Scientist: The target is the phosphate-specific transport system accessory protein PhoU, from bacteria.

Target sequence: MPDQTPHHRHGKSEERPRAERLAPPTPFHRELSQLRRRLIRAANVAIDMLEASLYCLWQADHEMAREIRLSDDRVDDEEVRIEQACLRLLTLQQPYGQDFRLLAFCLKVNADIERVADHATSVAKVALKVDPANPPKWPASLVEIGDRIPVMCHNLLRAVLDEDVEMARSLLAGDEVIDRLDKQLFKEIAEWMKREPESAEIGLLTYRLGRELERVGDLVGNIAEDVVYLATGRIIRHERDENEDRAAHYA

Starting minibinder: MVYLSDGRRVYVTYFEDDDDGRLIRFELYRPDGTLLYEAVLDDDDDIIVTEVDDDGNYYSYSLYDADE

Backbone model:
């Protein structure tokens, strides 16, 4: 009886034996796919919160800032549920090798997603401090950090989805740019406060914003390193773990 | 230290290391040398502000006050 789904009868692909790629998913692999989809949705929520927090900061939108802070509980609840699902699969299925590494990766990424959402709520807290009638002149370095961080987060999500090593490596370079911009921002704020002491409060809040966003950059970099490790280990899981050693030497 | 045109003084204290600088304290003094305003970063990157009125009363609060 012909297969009702597309299948690879051509047999020319070296790493795509038709039987392996077309086999029905086991209950474990179905649950792993569901877990992965939950993780991706949670990541999108956290990135949306971060983008919204920056928007409400630039616009001094207090109503949106309060809404973002209310969303944090839902992210916290989902983080707990995803963690519980990971631990249940580790306990009940006792996965080995690559399946274990994938679940460990999901645990790490899940925790980091929650941290991104926490940083978004911190940015929203600062937005509540901005007077809509008298918005500050935000330092150029902060604006540039704010332009780069959401792009990095979206690229990270694509790197995770596609196990894209080149994109993951470029995110490490991007994290270094964020670090440099944060150091520039620190100096800009110090000079601003000396020049305009009446702006001391907003200057220190601006420093806090830079720290929050730099921490998001750090999280992006850490996850990108894990993508490189997972992708190389997954590529050679049939017989080889040498990519893990190479990634460690080049990281 | 910076002198302002009205005689007030500004001190900005910070620590700089190899990886990043850290702003620690901002202080503003009246022309007579008494403290008017201080802002200090704590270990959790919270910002604690102390204002001192003309009668010498201290008022402290967190700029990051969503923690009510």
């Amino acid at each position: 009886m012909p297969d009702q789904t597309p299948h690879h009868r051509h047999g020319k692909s070296e790493e795509r034996p038709r039987a392996e790629r077309l086999a029905p998913p086991t209950p474990f692999h179905r649950e792993l796919s569901q877990l992965r989809r939950r993780l991706i949705r949670a990541a999108n929520v956290a990135i949306d919160m971060l983008e919204a927090s920056l928007y409400c900061l630039w616009q001094a939108d207090h109503e949106m800032a309060r809404e973002i802070r209310l969303s944090d509980d839902r992210v916290d609840d989902e983080e707990v549920r995803i963690e519980q699902a990971c631990l249940r699969l580790l306990t009940l299925q006792q996965p080995y090798g690559q399946d274990f590494r994938l679940l460990a990766f999901c645990l790490k990424v899940n925790a980091d997603i929650e941290r991104v959402a926490d940083h978004a709520t911190s940015v929203a807290k600062v937005a509540l401090k901005v007077d809509p009638a008298n918005p500050p002149k935000w330092p150029a370095s902060l604006v540039e950090i704010g332009d780069r961080i959401p792009v990095m987060c979206h690229n990270l999500l694509r790197a995770v989805l596609d196990e894209d090593v080149e994109m993951a490596r470029s995110l490490l370079a991007g994290d270094e740019v964020i670090d440099r911009l944060d150091k520039q921002l620190f100096k800009e704020i110090a000079e601003w406060m000396k020049r305009e002491p009446e702006s001391a409060e907003i200057g220190l809040l601006t420093y806090r914003l830079g720290r929050e966003l730099e921490r998001v950059g750090d999280l992006v970099g850490n996850i990108a390193e894990d993508v490189v490790y997972l992708a190389t280990g997954r590529i050679i899981r049939h017989e080889r773990d040498e990519n893990e050693d190479r990634a460690a030497h080049y990281a | 230290m910076v002198y302002l045109s009205d005689g007030r003084r500004v001190y900005v204290t910070y620590f700089e290391d190899d990886d990043d600088g850290r702003l620690i304290r901002f202080e503003l003094y009246r022309p007579d040398g008494t403290l008017l305003y201080e802002a200090v970063l704590d270990d959790d990157d919270d910002i604690i502000v102390t204002e001192v009125d003309d009668d010498g009363n201290y008022y402290s609060y967190s700029l990051y006050d969503a923690d009510e």

All structures and binding outcomes here are computed predictions, with no assay behind them.

Scientist: In the first trial, does D44P reduce the binder's predicted affinity?

Colleague: Yes, it seems to decrease. The binder's D44 sits in a loop, just brushing the target's R208, and the proline variant cannot be placed reliably. Losing an acid near the target's arginines may hurt, as may stiffening the loop. The starting sequence remains the working design.

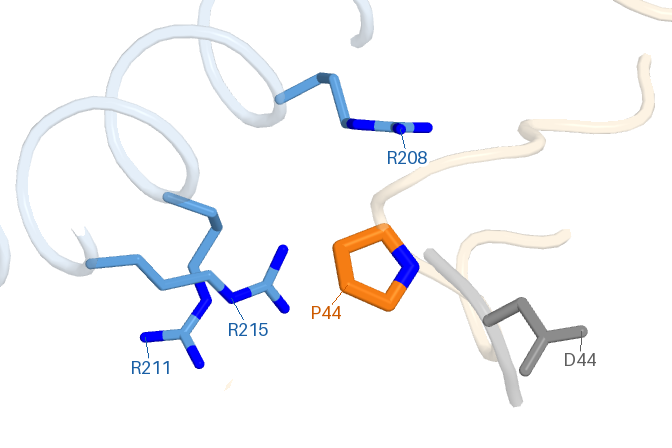
D44P laid onto the earlier pose near R208, R211 and R215, with the old side chain gray, the new one orange and target residues blue. Only one of the repeated predictions is pictured each time, with dashes for its possible hydrogen bonds; the description keeps to bonds found in a majority of the models.

Scientist: Is F26L a predicted upgrade?

Colleague: No, it's a large downgrade, so it is dropped. F26, on the binder's second strand, rests against the target's M193, P197 and A200. Leucine gives no dependable pose, perhaps because it cannot cover that nonpolar patch as a flat ring does.

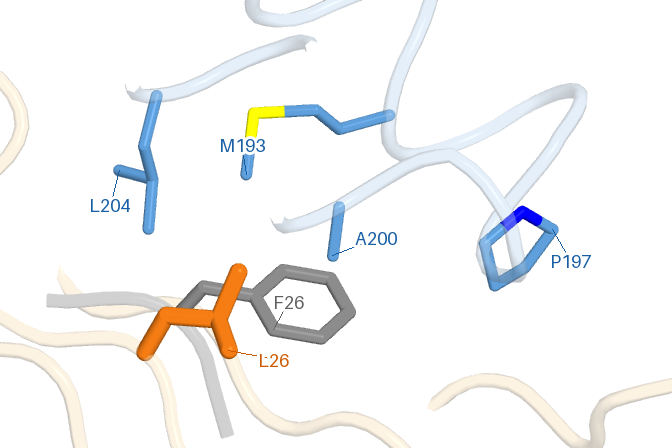
F26L with the target's M193, P197, A200 and L204.

Scientist: Is modelled binding stronger or weaker with L4F + Y64H?

Colleague: Weaker, and neither is kept. Both are loop positions: L4 touches the target's P197, and Y64 lies against its K125, V126 and R208. The variant's placement is uncertain. Histidine offers less nonpolar surface and phenylalanine may crowd its site, but either could be responsible.

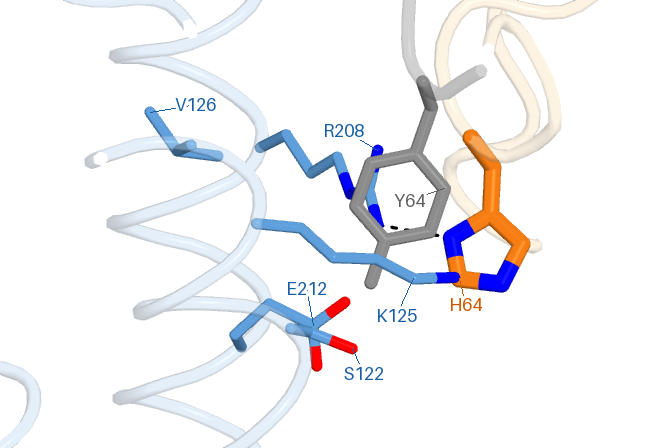
Y64H with the target's S122, K125, V126, R208 and E212.

Scientist: True or false: Y14F + Y37P weakens predicted binding.

Colleague: True, severely, so the pair is discarded. Y14, on the first strand, meets the target's F186, while Y37, on the third, hydrogen-bonds to its E201. No convincing complex emerges. I suspect the proline, which removes a ring and suits strands poorly, though it isn't tested alone.

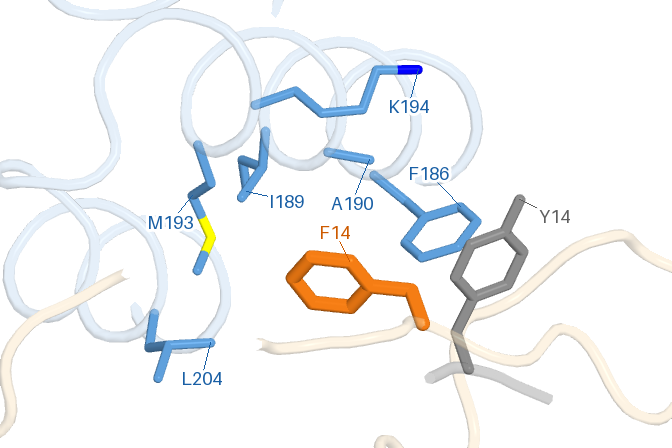
Y14F with the target's F186, I189, A190, M193, K194 and L204.

Scientist: Would Y64W be expected to raise or lower binding?

Colleague: Raise it, most likely. Tryptophan keeps tyrosine's contacts with the target's K125, V126 and R208, reaches S122 and L205 too, and makes a backbone hydrogen bond with K125. Its broader ring probably covers more of these helices, including the nonpolar stems of lysine and arginine. Elsewhere, the binder's L4 and S5 engage the target's E198, while Y37 loses its hydrogen bond to E201. This becomes the working design.

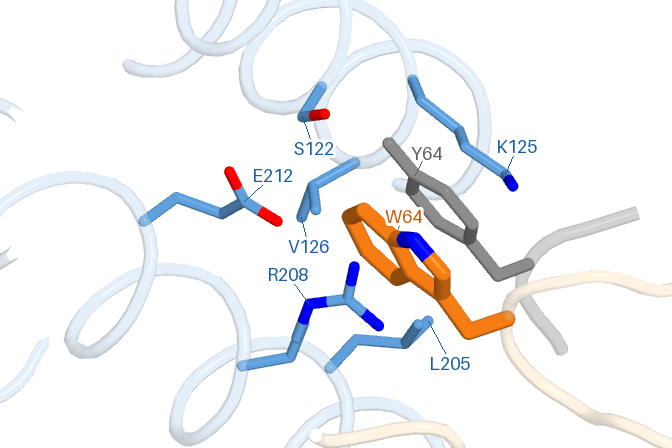
Y64W with the target's S122, K125, V126, L205, R208 and E212.

Scientist: Does R22Q + L63F lose affinity in the model?

Colleague: Yes, a great deal, and both are left behind. In the binder's loops, R22 only grazes the target's F186 and Y207, whereas L63 nestles against E201, L204 and L205. The variant finds no clear position. Phenylalanine may be too bulky there, but R22Q could contribute.

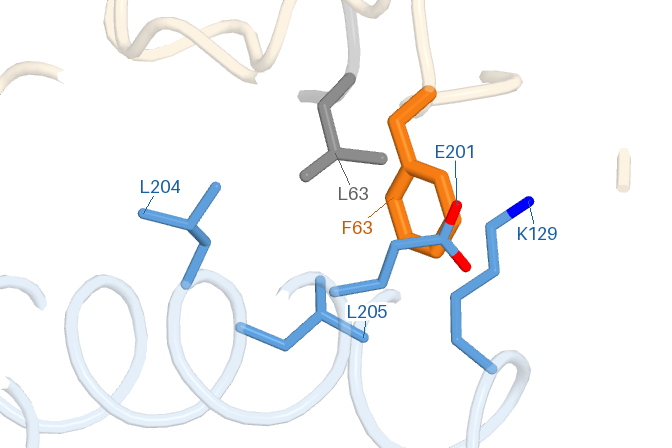
L63F with the target's K129, E201, L204 and L205.

Scientist: Does I47W reduce predicted affinity?

Colleague: No, it seems steady. I47, on the fourth strand, touches the target's L204. With tryptophan the binder sits differently, and the ring meets F186 and Y207 instead. That may just trade one hydrophobic contact for another, so isoleucine stays.

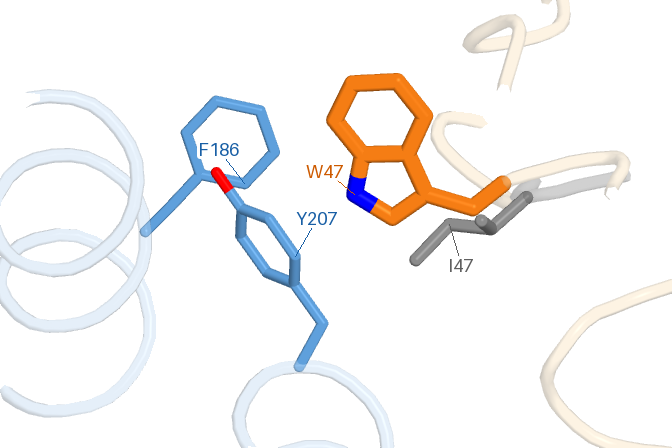
I47W with the target's F186 and Y207, the old binder laid onto the new pose.

Scientist: Is D43E an upgrade for modelled binding?

Colleague: No, it's a sideways move. Either acid at this loop position hardly reaches the target's R215, so the extra length seems to add nothing. The working design keeps D43.

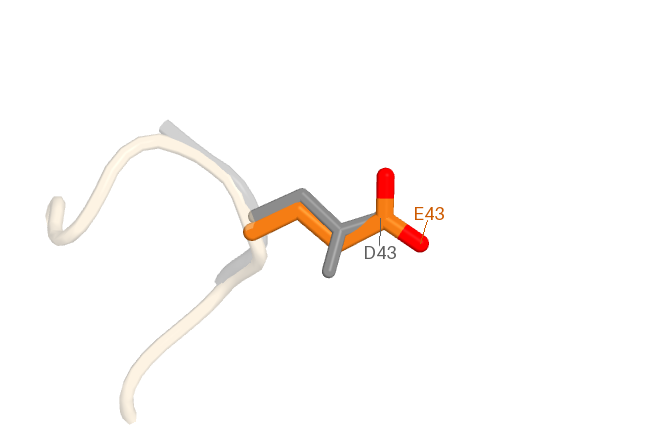
D43E, with no target residue close enough to draw.

Scientist: Stronger or weaker predicted binding for F26T + D45E?

Colleague: Much weaker, with no trustworthy pose, so the pair is set aside. F26 covers the target's M193 and A200, which small, polar threonine would probably leave exposed. D45, on the fourth strand, has a backbone hydrogen bond with the target's R208 and salt bridges to R211 and R215. Glutamate keeps the charge but moves it. This trial cannot separate the two effects.

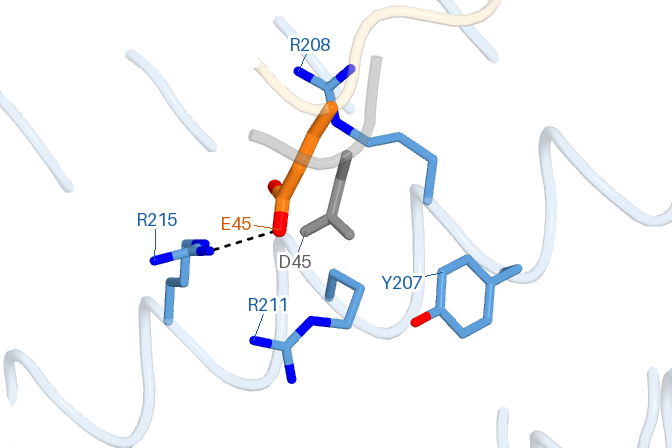
D45E with the target's Y207, R208, R211 and R215.

Scientist: True or false: F26Y + Y37F makes a weaker binder in the model.

Colleague: False, it becomes stronger. Y26 keeps the contacts with the target's M193 and A200, and its hydroxyl allows a hydrogen bond to the M193 backbone. Position 37, which touched only A200, now also lies against the target's E201 and L204, perhaps settling closer without a hydroxyl. The credit cannot be divided, and both join the working design.

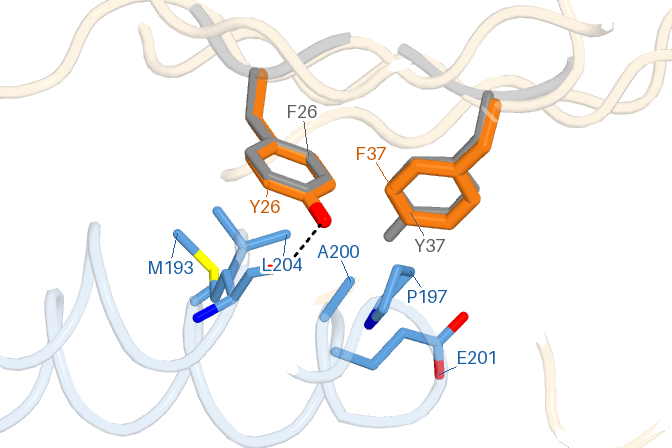
F26Y + Y37F with the target's M193, P197, A200, E201 and L204.

Scientist: Should L41R raise or lower predicted binding?

Colleague: Lower it sharply, most likely. L41, on the third strand, leans on the target's Y207, and the arginine variant has no reliable placement. It plausibly spoils a hydrophobic contact while bringing positive charge near the target's R211. Leucine stays.

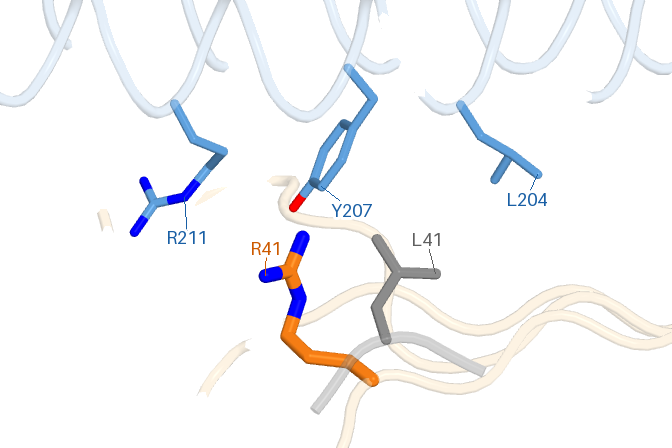
L41R laid onto the earlier pose, with the target's L204, Y207 and R211.

Scientist: Does D45E alone lose modelled affinity?

Colleague: No, it gains affinity and is carried forward. E45 keeps the backbone hydrogen bond with the target's R208 but gives up its other contact there and the salt bridge to R215, which the binder's D44 takes over. That arrangement may suit the arginines better, though the contacts don't fully explain the gain. It also points to F26T as the earlier pair's problem, although the background has since changed.

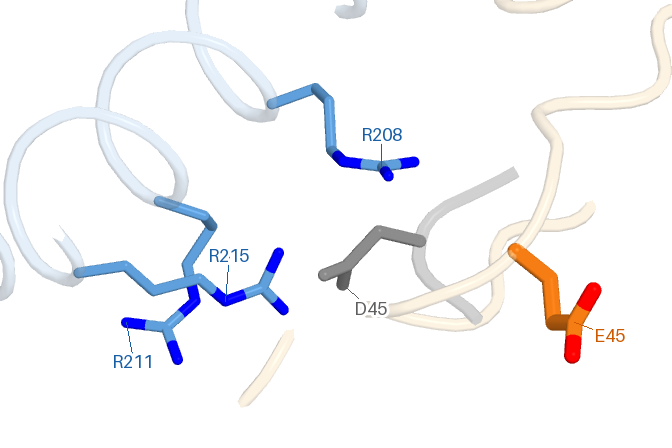
D45E with the target's R208, R211 and R215.

Scientist: Does Y26K reduce predicted affinity?

Colleague: Yes, it seems to fall steeply, so tyrosine stays. Y26 covers the target's M193 and A200 and hydrogen-bonds to the M193 backbone, while lysine leaves the pose unresolved. Taken with leucine and threonine, this suggests the patch needs an aromatic ring.

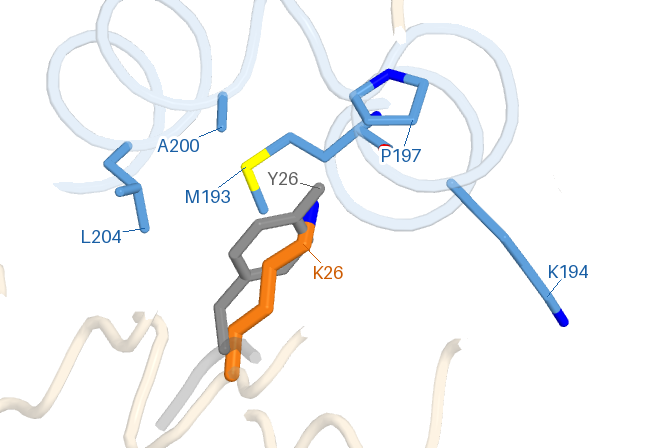
Y26K laid onto the earlier pose, with the target's M193, K194, P197, A200 and L204.

Scientist: Is V2S + Y29F a predicted upgrade?

Colleague: Yes, it's an upgrade, and both enter the working design. In the binder's opening loop, V2 touched the target's P197, whereas S2 hydrogen-bonds to the backbone of K194. The binder's L4 and V12 also leave P197, and its D6 no longer sits close to the target's similarly charged E198. Position 29, on the second strand, has no lasting target contact either way. Serine is the more visible explanation, but F29 could help through the fold.

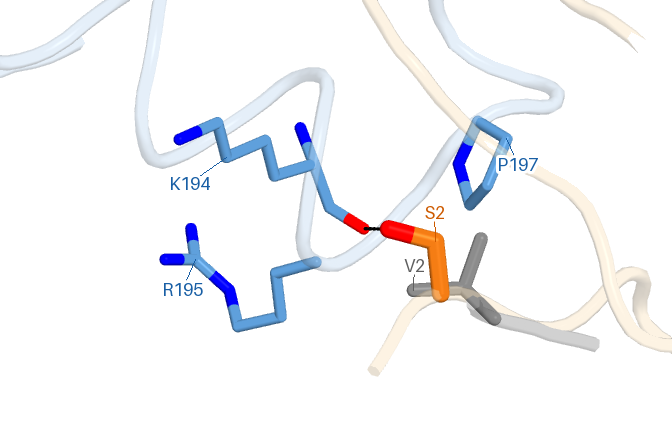
V2S with the target's K194, R195 and P197.

Scientist: Is computed binding stronger or weaker with F37Y + D46E?

Colleague: Weaker, so neither is adopted. Y37 still touches the target's A200 and L204 but loses E201. The binder's Y61 loses its contact and hydrogen bond with E201 too, although a likely repulsion between the binder's E51 and E201 also disappears. Position 46, on the fourth strand, only skims the target's R208 with either acid. That makes the restored hydroxyl the likelier cause, without proving it.

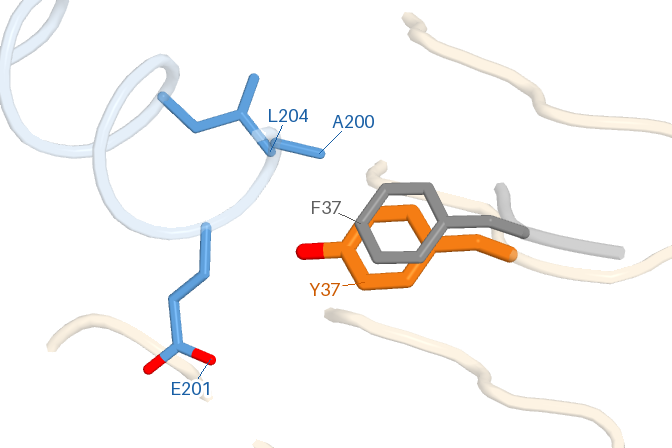
F37Y with the target's A200, E201 and L204.

Scientist: Which design is best overall?

Colleague: The one carrying V2S + F26Y + Y29F + Y37F + D45E + Y64W. It is predicted to bind far better than the start, with a confidently modelled interface.

Final sequence: MSYLSDGRRVYVTYFEDDDDGRLIRYELFRPDGTLLFEAVLDDDEDIIVTEVDDDGNYYSYSLWDADE

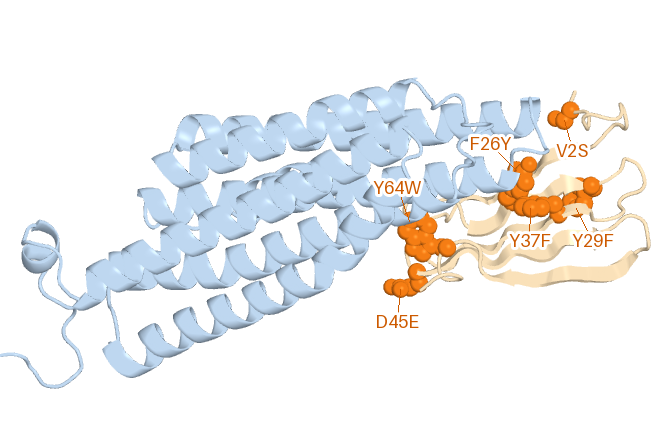
The final complex, with the target pale blue, the binder pale orange and side chains that differ from the start as orange spheres.

Scientist: What does this target want from a binder?

Colleague: The predictions favor aromatic and hydrophobic side chains along its helices. That means tryptophan at binder position 64 against the target's K125, V126, L205 and R208, and a ring at 26 over M193 and A200. Phenylalanine seems preferable at 37, beside E201 and L204, though it was only tested alongside other mutations. Leucines at 41 and 63 suit the target's Y207 and L204/L205, respectively, and the binder's Y14 and L23 cover its F186.

Around that core, they favor acids at 44 and 45 by the target's R208, R211 and R215, and hydrogen bonds from the binder's S2 to the target's K194 backbone and from Y61 to E201. They disfavor nonaromatic residues at 26, arginine at 41 and proline at 44. Less certainly, they argue against proline at 37 and phenylalanine at 63. A longer acid at 43 or a bulkier side chain at 47 brings no predicted gain.